The target was the DUF2087 domain-containing protein from Gemella.

Target sequence: MEEIKVKYFKEGKLMTIPKKEKNKISVLQLVLQMLKEKSLEFTEKELNEAIKEIYPDYSLIRRYLVDYKFLERDNYGKMYKIVGEKDE

Starting antibody Fv, numbered sequentially along each chain: VH: QVQLVQSGAEVKKPGSSVKVSCKASGGFGAGDIIHWVRQAPGQGLEWMGIIRPYIGRTYYNQRFKGRVTITADESTSTAYMELSSLRSEDTAVYYCAREKLGGDSKGALDVWGQGTLVTVSS VL: DIVMTQTPLSLSVTPGQPASISCRSSQSLVYYDGKSLLHWYLQKPGQSPQLLIYEASSRASGVPDRFSGSGSGTDFTLKISRVEAEDVGVYYCMQGLHLPYTFGQGTKLEIK

The predicted pose of the binder on its target:
């Protein structure tokens, strides 16, 4: 994790999205950790704003977070929840 | 390409525990999720829980609250499901199955193990 | 939990005739890309389930084109254009949108 953070982040901002899936998943895990400091649930607008503080293409990161099951989107697309190992 | 090979059948007494293994012959990919699904005799499929071996995260069906533990060993590419406090109702075939994140079959279980019969009897 | 309801629960078909199985979910299964995360599995006698159709309408590798899936949102259909003897078994729909993933009750297909 520290190696991934040093390689891909600078001053709390993601500099590039890794091409290799292993590194991409590790980066997304760090992004999730930053989001958890703000909330366990987000509207899409709140999520976009939180991700935008980390990386400019927030819609791409949001899609990756859902596709890699770090977030779950509700049926109406109004809320995003962090997929946790508890409170399930 | 990947195959899931499970441990052999087990006969257990009520109150004991069982641990079923599931080996991924091609190894675990970083985006792999290993699911556990059981099927009691003559019954349908019941989803039990998952592990993401690369990140070590688990999620359990509340129906098994506190009785199921899912683990993985990346060095051997093997996932384990342990069910404790066994009851006769836990007699079932237990399957592991794989979901591959980042692919084009989102949420699908595209590879299944052969199943492990666990019989709980007094 | 999302409840999945299959109809019929049992189906007896003359070889060469079509078959149709319905699956209904208690909630929309539409993913943010517009696809529905509804999957179909076939469990042949004595075997593990195998993926048949994914994302409502896409055939898994090696699945004959006589199998087709359709539907979106909450209502889905699996069709077999001409039933063959090797198609016997139990068909399950499953939603893969929200944990816990949930299955329909199963539809047993038999040959007359």
């Amino acid at each position: 994790m520290e190696e991934i953070k040093v390689k891909y982040f600078k001053e709390g901002k993601l500099m590039t999205i890794p091409k290799k899936e292993k590194n991409k998943i590790s980066v997304l895990q760090l992004v999730l950790q930053m989001l958890k400091e703000k909330s366990l649930e987000f509207t899409e607008k709140e999520l976009n704003e939180a991700i935008k503080e980390i990386y400019p293409d927030y819609s791409l990161i949001r899609r990756y977070l859902v596709d890699y099951k770090f977030l779950e989107r509700d049926n109406y697309g109004k809320m995003y929840k962090i997929v946790g190992e508890k409170d399930e | 390409q990947v195959q899931l090979v499970q441990s052999g059948a087990e006969v257990k007494k009520p109150g004991s525990s069982v641990k079923v293994s599931c080996k991924a012959s091609g190894g675990f990919g970083a985006g792999d999720i290993i699911h556990w699904v059981r099927q009691a005799p003559g019954q349908g499929l019941e989803w039990m829980g998952i592990i993401r071996p690369y990140i070590g995260r688990t999620y359990y069906n509340q129906r098994f609250k506190g009785r199921v533990t899912i683990t993985a060993d990346e060095s051997t590419s093997t996932a384990y499901m342990e069910l404790s406090s066994l009851r006769s109702e836990d007699t079932a075939v237990y399957y592991c199955a794989r979901e591959k994140l980042g692919g084009d079959s989102k949420g699908a279980l595209d590879v299944w193990g052969q199943g492990t019969l666990v019989t709980v009897s007094s | 939990d999302i409840v999945m309801t299959q109809t019929p629960l049992s189906l007896s078909v003359t070889p060469g005739q079509p078959a149709s199985i319905s699956c209904r979910s208690s909630q929309s299964l539409v993913y943010y890309d517009g696809k529905s995360l509804l999957h179909w599995y076939l469990q042949k006698p004595g075997q593990s389930p195998q993926l048949l159709i994914y994302e409502a309408s896409s055939r898994a590798s090696g699945v004959p084109d006589r199998f087709s899936g359709s539907g979106s949102g909450t209502d889905f259909t699996l069709k077999i254009s001409r039933v063959e003897a090797e198609d016997v078994g139990v068909y399950y729909c499953m939603q893969g949108l929200h944990l816990p993933y949930t299955f329909g009750q199963g539809t047993k297909l038999e040959i007359k």

All structures here were predicted, and effects on binding were inferred from the modelled interfaces rather than measured.

The first candidate, VL L99K, had far lower predicted affinity than the starting design. The CDR-L3 leucine had used its backbone to hydrogen bond to target E72, and with lysine there the complex could not be modelled reliably. Lysine offers the same backbone and a charge complementary to glutamate, so that contact alone did not explain the drop.

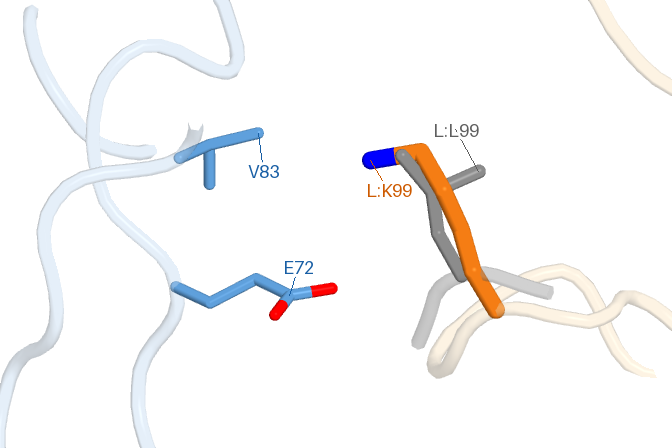
VL L99K near target E72 and V83, with the old side chain in gray, the new one in orange and target residues in blue. Each close-up shows one of several predicted models, with close polar atoms joined by dashes; only those that persist from model to model count as bonds in the text.

VH I55A + VL D33Y was expected to be a much weaker binder than the start. VH I55 in CDR-H2 had rested against target Q29 and F70, while VL D33 in CDR-L1 only grazed target R63. No dependable binding mode emerged. Shrinking the isoleucine plausibly removed useful hydrophobic contact, though the new tyrosine could also have contributed.

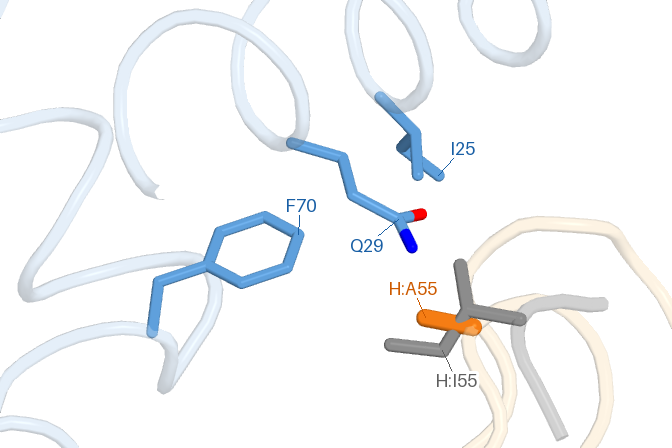
VH I55A beside target I25, Q29 and F70.

With VL S28D + G96R, predicted affinity was again far lower. VL S28 in CDR-L1 had lightly touched target N75, as VL G96 in CDR-L3 had target K69. The variant's placement was uncertain. A bulky cation beside that lysine might have caused crowding and repulsion, but the changes were not tested separately.

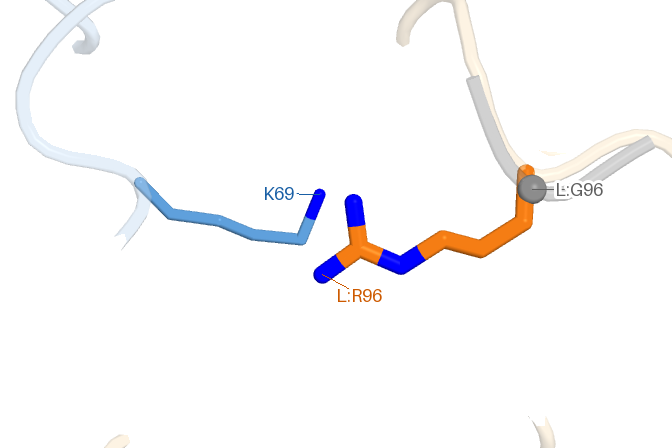
VL G96R near target K69, with the variant overlaid on the starting design's pose.

VH A30M + R57M left predicted affinity about the same, and the starting design remained the current lead. Methionine at VH 30 in CDR-H1 lay against target K22, as alanine had. In CDR-H2, VH M57 replaced a hydrogen bond to the backbone of target V83 with nonpolar contact, and VH R52 lost its bond to the backbone of target K69. Those bonds seemed either dispensable or compensated for.

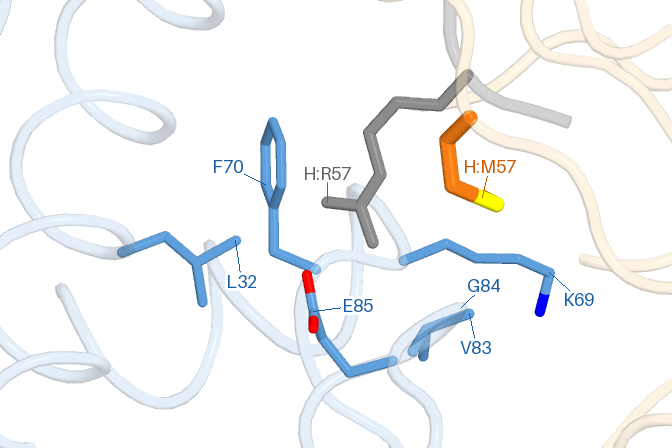
VH R57M among target L32, K69, F70 and V83.

VH L101E gave a far lower predicted affinity. This CDR-H3 leucine had nestled against target Y68 and K69, and the glutamate variant yielded no trustworthy complex. An acid near a lysine can look attractive, but the site probably favored a nonpolar group against the tyrosine ring and the lysine's hydrocarbon stem.

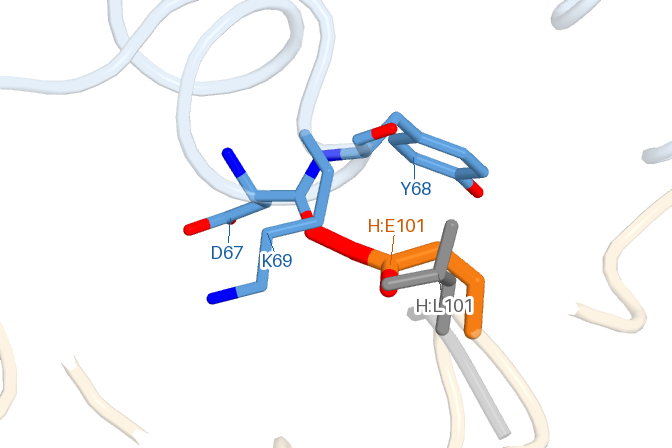
VH L101E next to target D67, Y68 and K69.

VH T58N + VL Y32L was expected to be a stronger binder and became the current lead. In CDR-L1, leucine kept the tyrosine's packing against target R63, V66 and R73 while giving up hydrogen bonds to target D67 and the R63 backbone. VH 58 in CDR-H2 went from brushing target G84 and E85 to having no consistent contact. The tyrosine's hydrogen bonds were apparently unnecessary, but the contacts did not reveal which change helped.

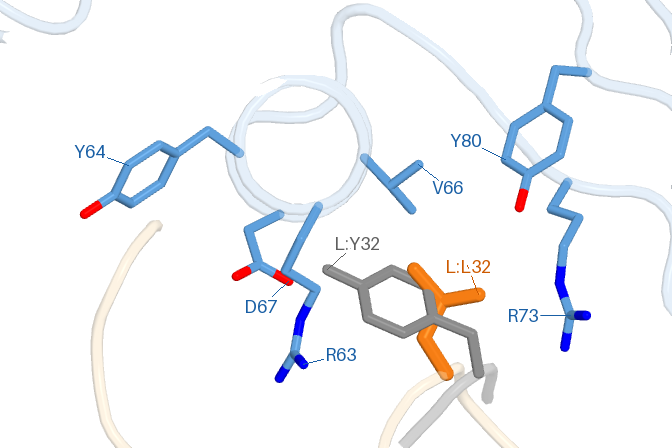
VL Y32L with target R63, V66, D67 and R73.

Predicted affinity was higher with VH R52Q, which was carried forward too. The CDR-H2 arginine had hydrogen bonded to the backbones of target Y68 and K69, whereas glutamine only skimmed target I25. VH R57 took over those bonds and leaned on target K69, giving up a salt bridge to target E85. Removing one of two nearby arginines may have eased crowding or repulsion around the target lysine.

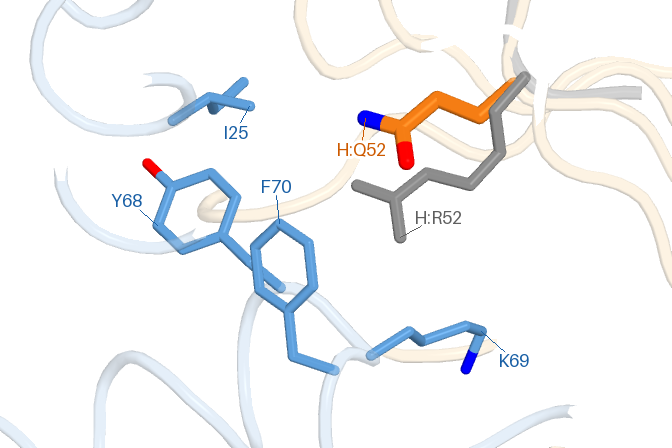
VH R52Q near target I25, Y68, K69 and F70.

VH I33A + Y54L had higher predicted affinity and took over as the current lead. VH L54 in CDR-H2 still lay against target K22 and I25, without the tyrosine's hydrogen bonds to target S26 and the K22 backbone. In CDR-H1, alanine lost the isoleucine's contact with target K69.

Around them, VH A30 gained contact with target E21, VH I50 with target K69 and VH I55 with target I25. VH R57 lost its packing against target K69 and its bond to the target Y68 backbone. Together, the smaller side chains may have let the loops settle closer to the target.

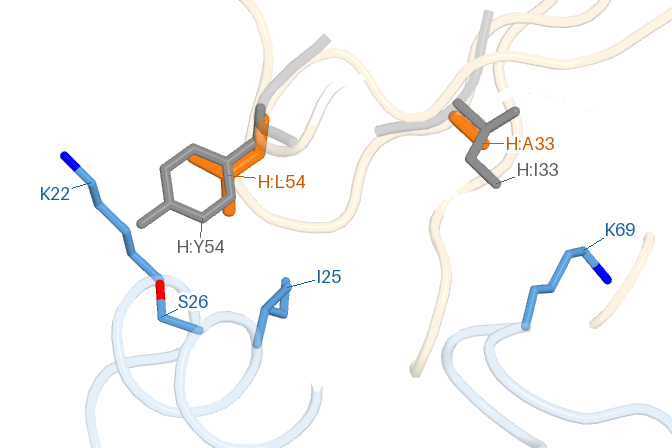
VH I33A + Y54L with target K22, I25, S26 and K69.

VH A30N + VL D33E was expected to be a weaker binder than the current lead. Asparagine retained the contacts with target E21 and K22, and the VH G31 backbone gained a hydrogen bond to target E21. VL D33 had by now formed a salt bridge with target R63, but the longer glutamate paired with target R73 and K78 instead. Losing the original pairing or adding polarity at VH 30 might have outweighed the new bonds.

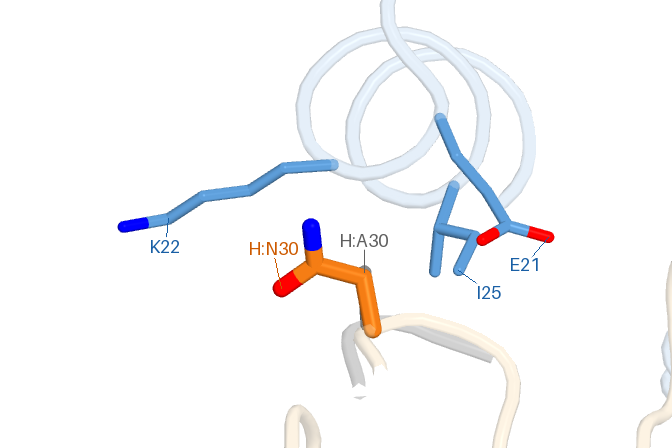
VH A30N beside target E21, K22 and I25.

Predicted affinity hardly moved with VH D104T + VL L32F, so neither change was kept. VH 104 in CDR-H3 made no lasting target contact as either residue. Phenylalanine at VL 32 covered target R63, V66 and R73 as leucine had and also reached target Y80, with no evident benefit from the extra surface.

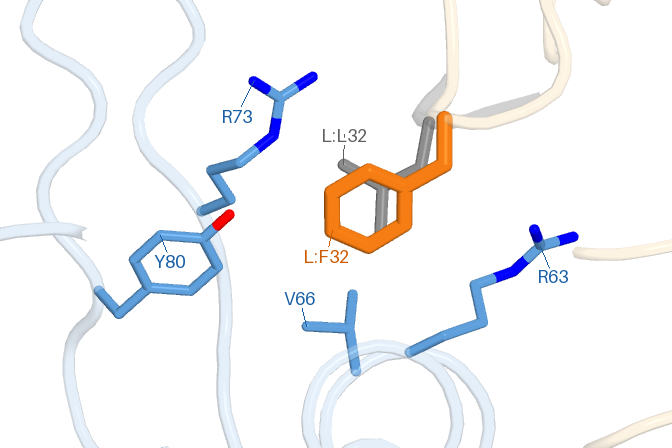
VL L32F against target R63, V66, R73 and Y80.

For VH L101K, predicted affinity was far lower. Lysine stayed against target Y68, hydrogen bonded to it and formed a salt bridge with target E21, but lost the leucine's contact with target K69. VH L54 also came away from target K22 and I25. Both charges had now fared badly at VH 101, suggesting that polar bonds could not replace the leucine's fit.

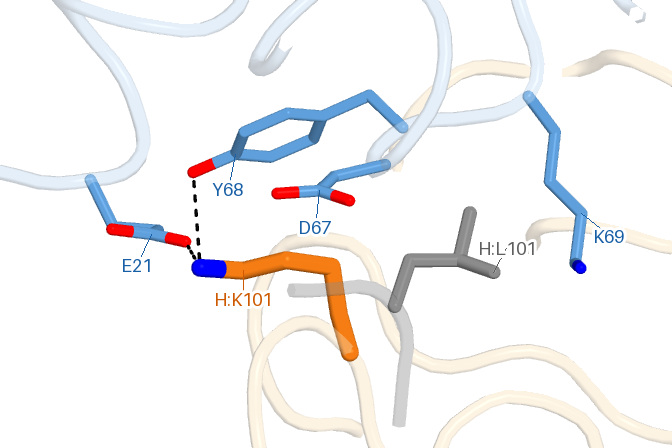
VH L101K among target E21, D67, Y68 and K69.

VH I55H was expected to bind about as well as the current lead and was not adopted. Histidine preserved contact with target Q29 and F70 but not I25. VH R57 gained contact with target E85 and a hydrogen bond to the target G84 backbone, while approaching the like charge of target K36. The ring probably supplied enough bulk to stand in for isoleucine.

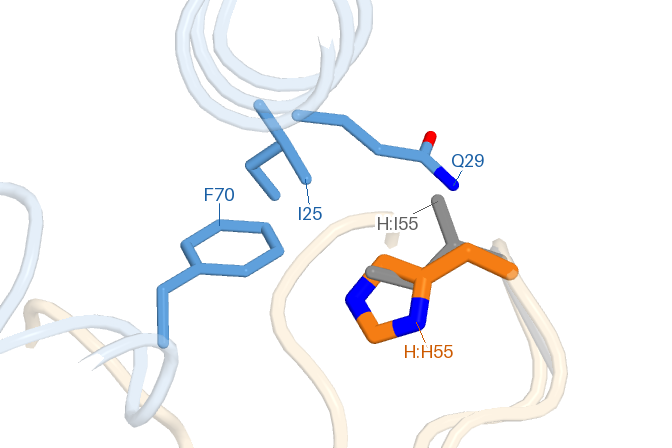
VH I55H next to target I25, Q29 and F70.

VH L54W + E99G came out far lower in predicted affinity. Tryptophan maintained the packing against target K22 and I25 and added a hydrogen bond to the K22 backbone. Glycine in CDR-H3 removed the salt bridge from VH E99 to target K69, which also lost contact with VH I50 while gaining a bond to the VL G96 backbone. The missing salt bridge seemed the likelier cause, although tryptophan's bulk could not be excluded.

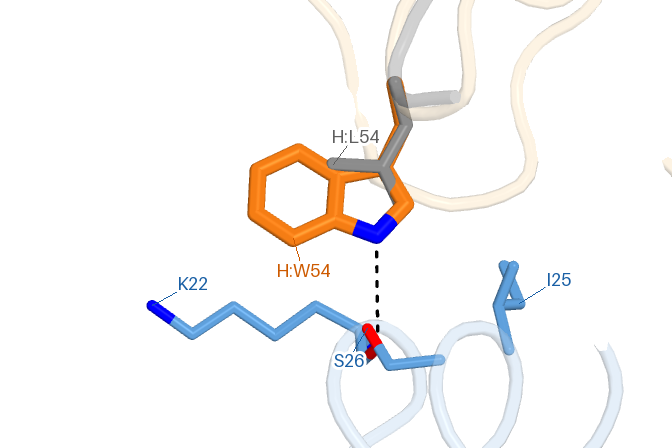
VH L54W beside target K22, I25 and S26.

Restoring tyrosine with VL L32Y left predicted affinity essentially unchanged, and leucine stayed. Tyrosine covered the same target R63, V66 and R73, reached target Y80, and hydrogen bonded to target R62 and Y80. In this background the shared packing seemed to be what counted, which cautioned against crediting the earlier gain to VL Y32L alone.

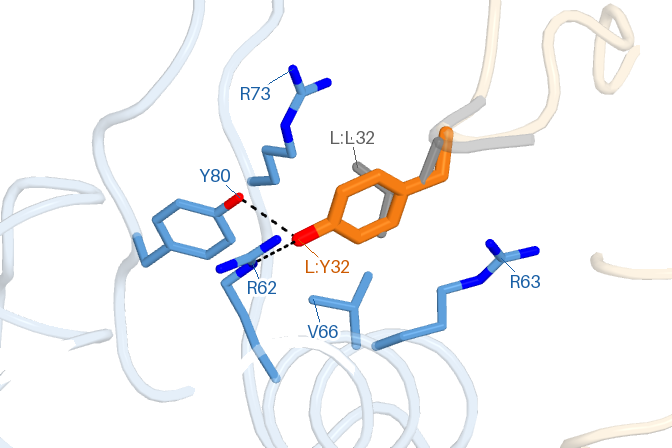
VL L32Y with target R62, R63, V66, R73 and Y80.

VH R57N + VL L99R was expected to be a weaker binder. Asparagine lost the arginine's bond to the target V83 backbone and most of its contact with target F70. VL R99 formed a salt bridge with target E72 in place of the backbone hydrogen bond. Elsewhere, VH K106 met target D67 and VL H98 bonded to target N75, but VH L54 left target K22 and I25, and VH I55 left target Q29. The loosened CDR-H2 may have cost more than the new contacts returned.

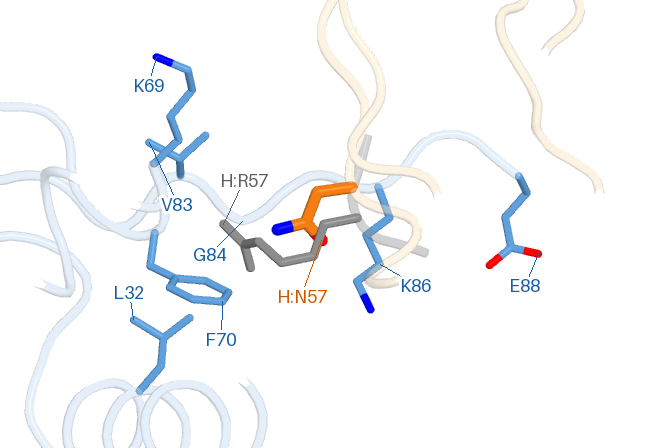
VH R57N near target K69, F70, V83 and G84.

Predicted affinity was much lower for VH L54E + I55K. The original pair had together covered target K22, I25, Q29 and F70, and the charged pair could not be placed with confidence. Burying charges against this partly hydrophobic patch would probably have been costly, because they must first shed water.

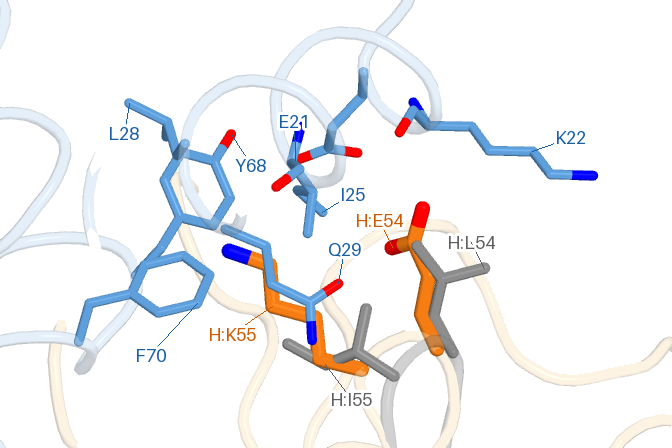
VH L54E + I55K overlaid on the current lead's pose, with target K22, I25, Q29 and F70.

VH L101F + VL D33E was expected to be a far weaker binder. The changes affected the leucine on target Y68 and K69 and the aspartate paired with target R63, and no convincing complex resulted. Phenylalanine may have been too large or rigid, but VL D33E had also appeared in an earlier unfavorable pair, so the cause remained open.

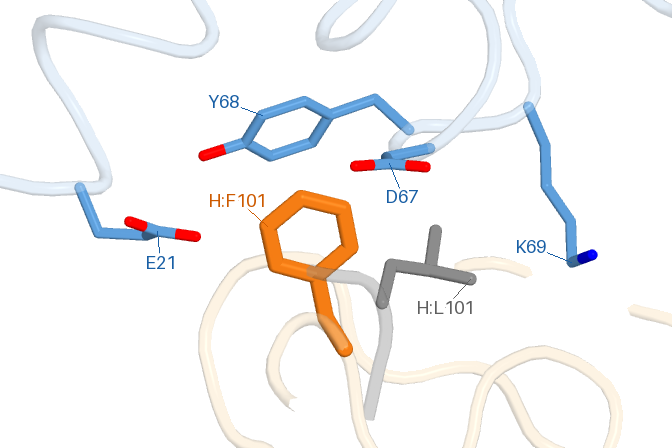
VH L101F among target E21, D67, Y68 and K69.

VH G56T + N58S made little difference to predicted affinity and was not kept. VH G56 had just reached target E88, and VH N58 had brushed target G84 and K86. Neither replacement held a regular contact, consistent with these CDR-H2 positions lying on a tolerant rim.

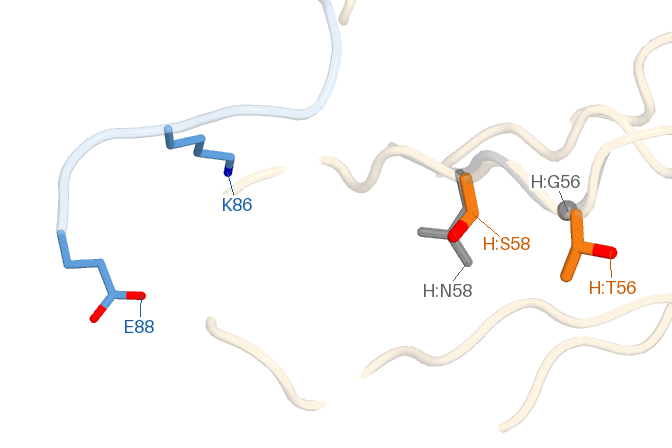
VH G56T + N58S near target K86 and E88.

The best design overall carried VH I33A + R52Q + Y54L + T58N and VL Y32L. Its predicted affinity was far higher than that of the start, and its interface was modelled with confidence.

Final sequence: VH: QVQLVQSGAEVKKPGSSVKVSCKASGGFGAGDAIHWVRQAPGQGLEWMGIIQPLIGRNYYNQRFKGRVTITADESTSTAYMELSSLRSEDTAVYYCAREKLGGDSKGALDVWGQGTLVTVSS VL: DIVMTQTPLSLSVTPGQPASISCRSSQSLVYLDGKSLLHWYLQKPGQSPQLLIYEASSRASGVPDRFSGSGSGTDFTLKISRVEAEDVGVYYCMQGLHLPYTFGQGTKLEIK

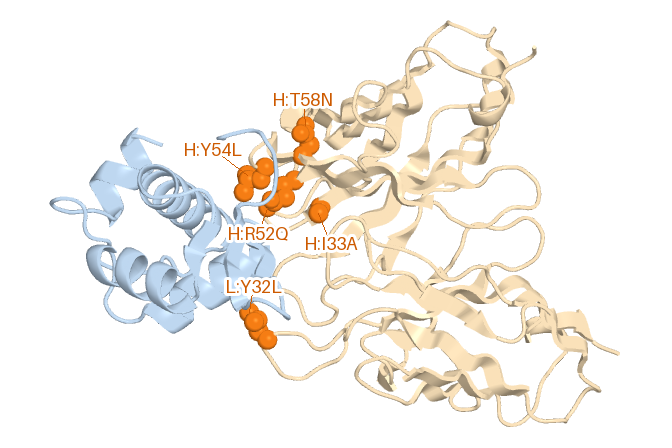
The whole final complex, with the target in pale blue, the binder in pale orange and side chains differing from the start as orange spheres.

For this target, the predictions favored moderately sized, uncharged side chains at the main VH packing sites. These were VH L54 on target K22 and I25, VH I55 or histidine on target Q29 and F70, and, most clearly, VH L101 on target Y68 and K69. Target K69 was a hub, also met by packing from VH I50, a salt bridge from VH E99 and a hydrogen bond from VL Y101. Nearby, glutamine was preferred to arginine at VH 52, and alanine at VH 33 did well alongside VH L54. VH R57 bonded to the target V83 backbone, though methionine was tolerated there in an early pair.

On the other chain, VL Y31 engaged target V66 and D67, and VL 32 accepted leucine, phenylalanine or tyrosine against target R63, V66 and R73. The predictions also favored keeping VL L99 beside target E72 and, less certainly, VL D33 paired with target R63.

The clearest things to avoid were either charge at VH 101 and lysine at VL 99. Paired changes also argued against charges at VH 54 and 55, alanine at VH 55, removing the VH E99 acid and placing arginine at VL 96. Extra hydrogen bonds or salt bridges did not rescue predicted affinity when the CDR-H2 packing was lost.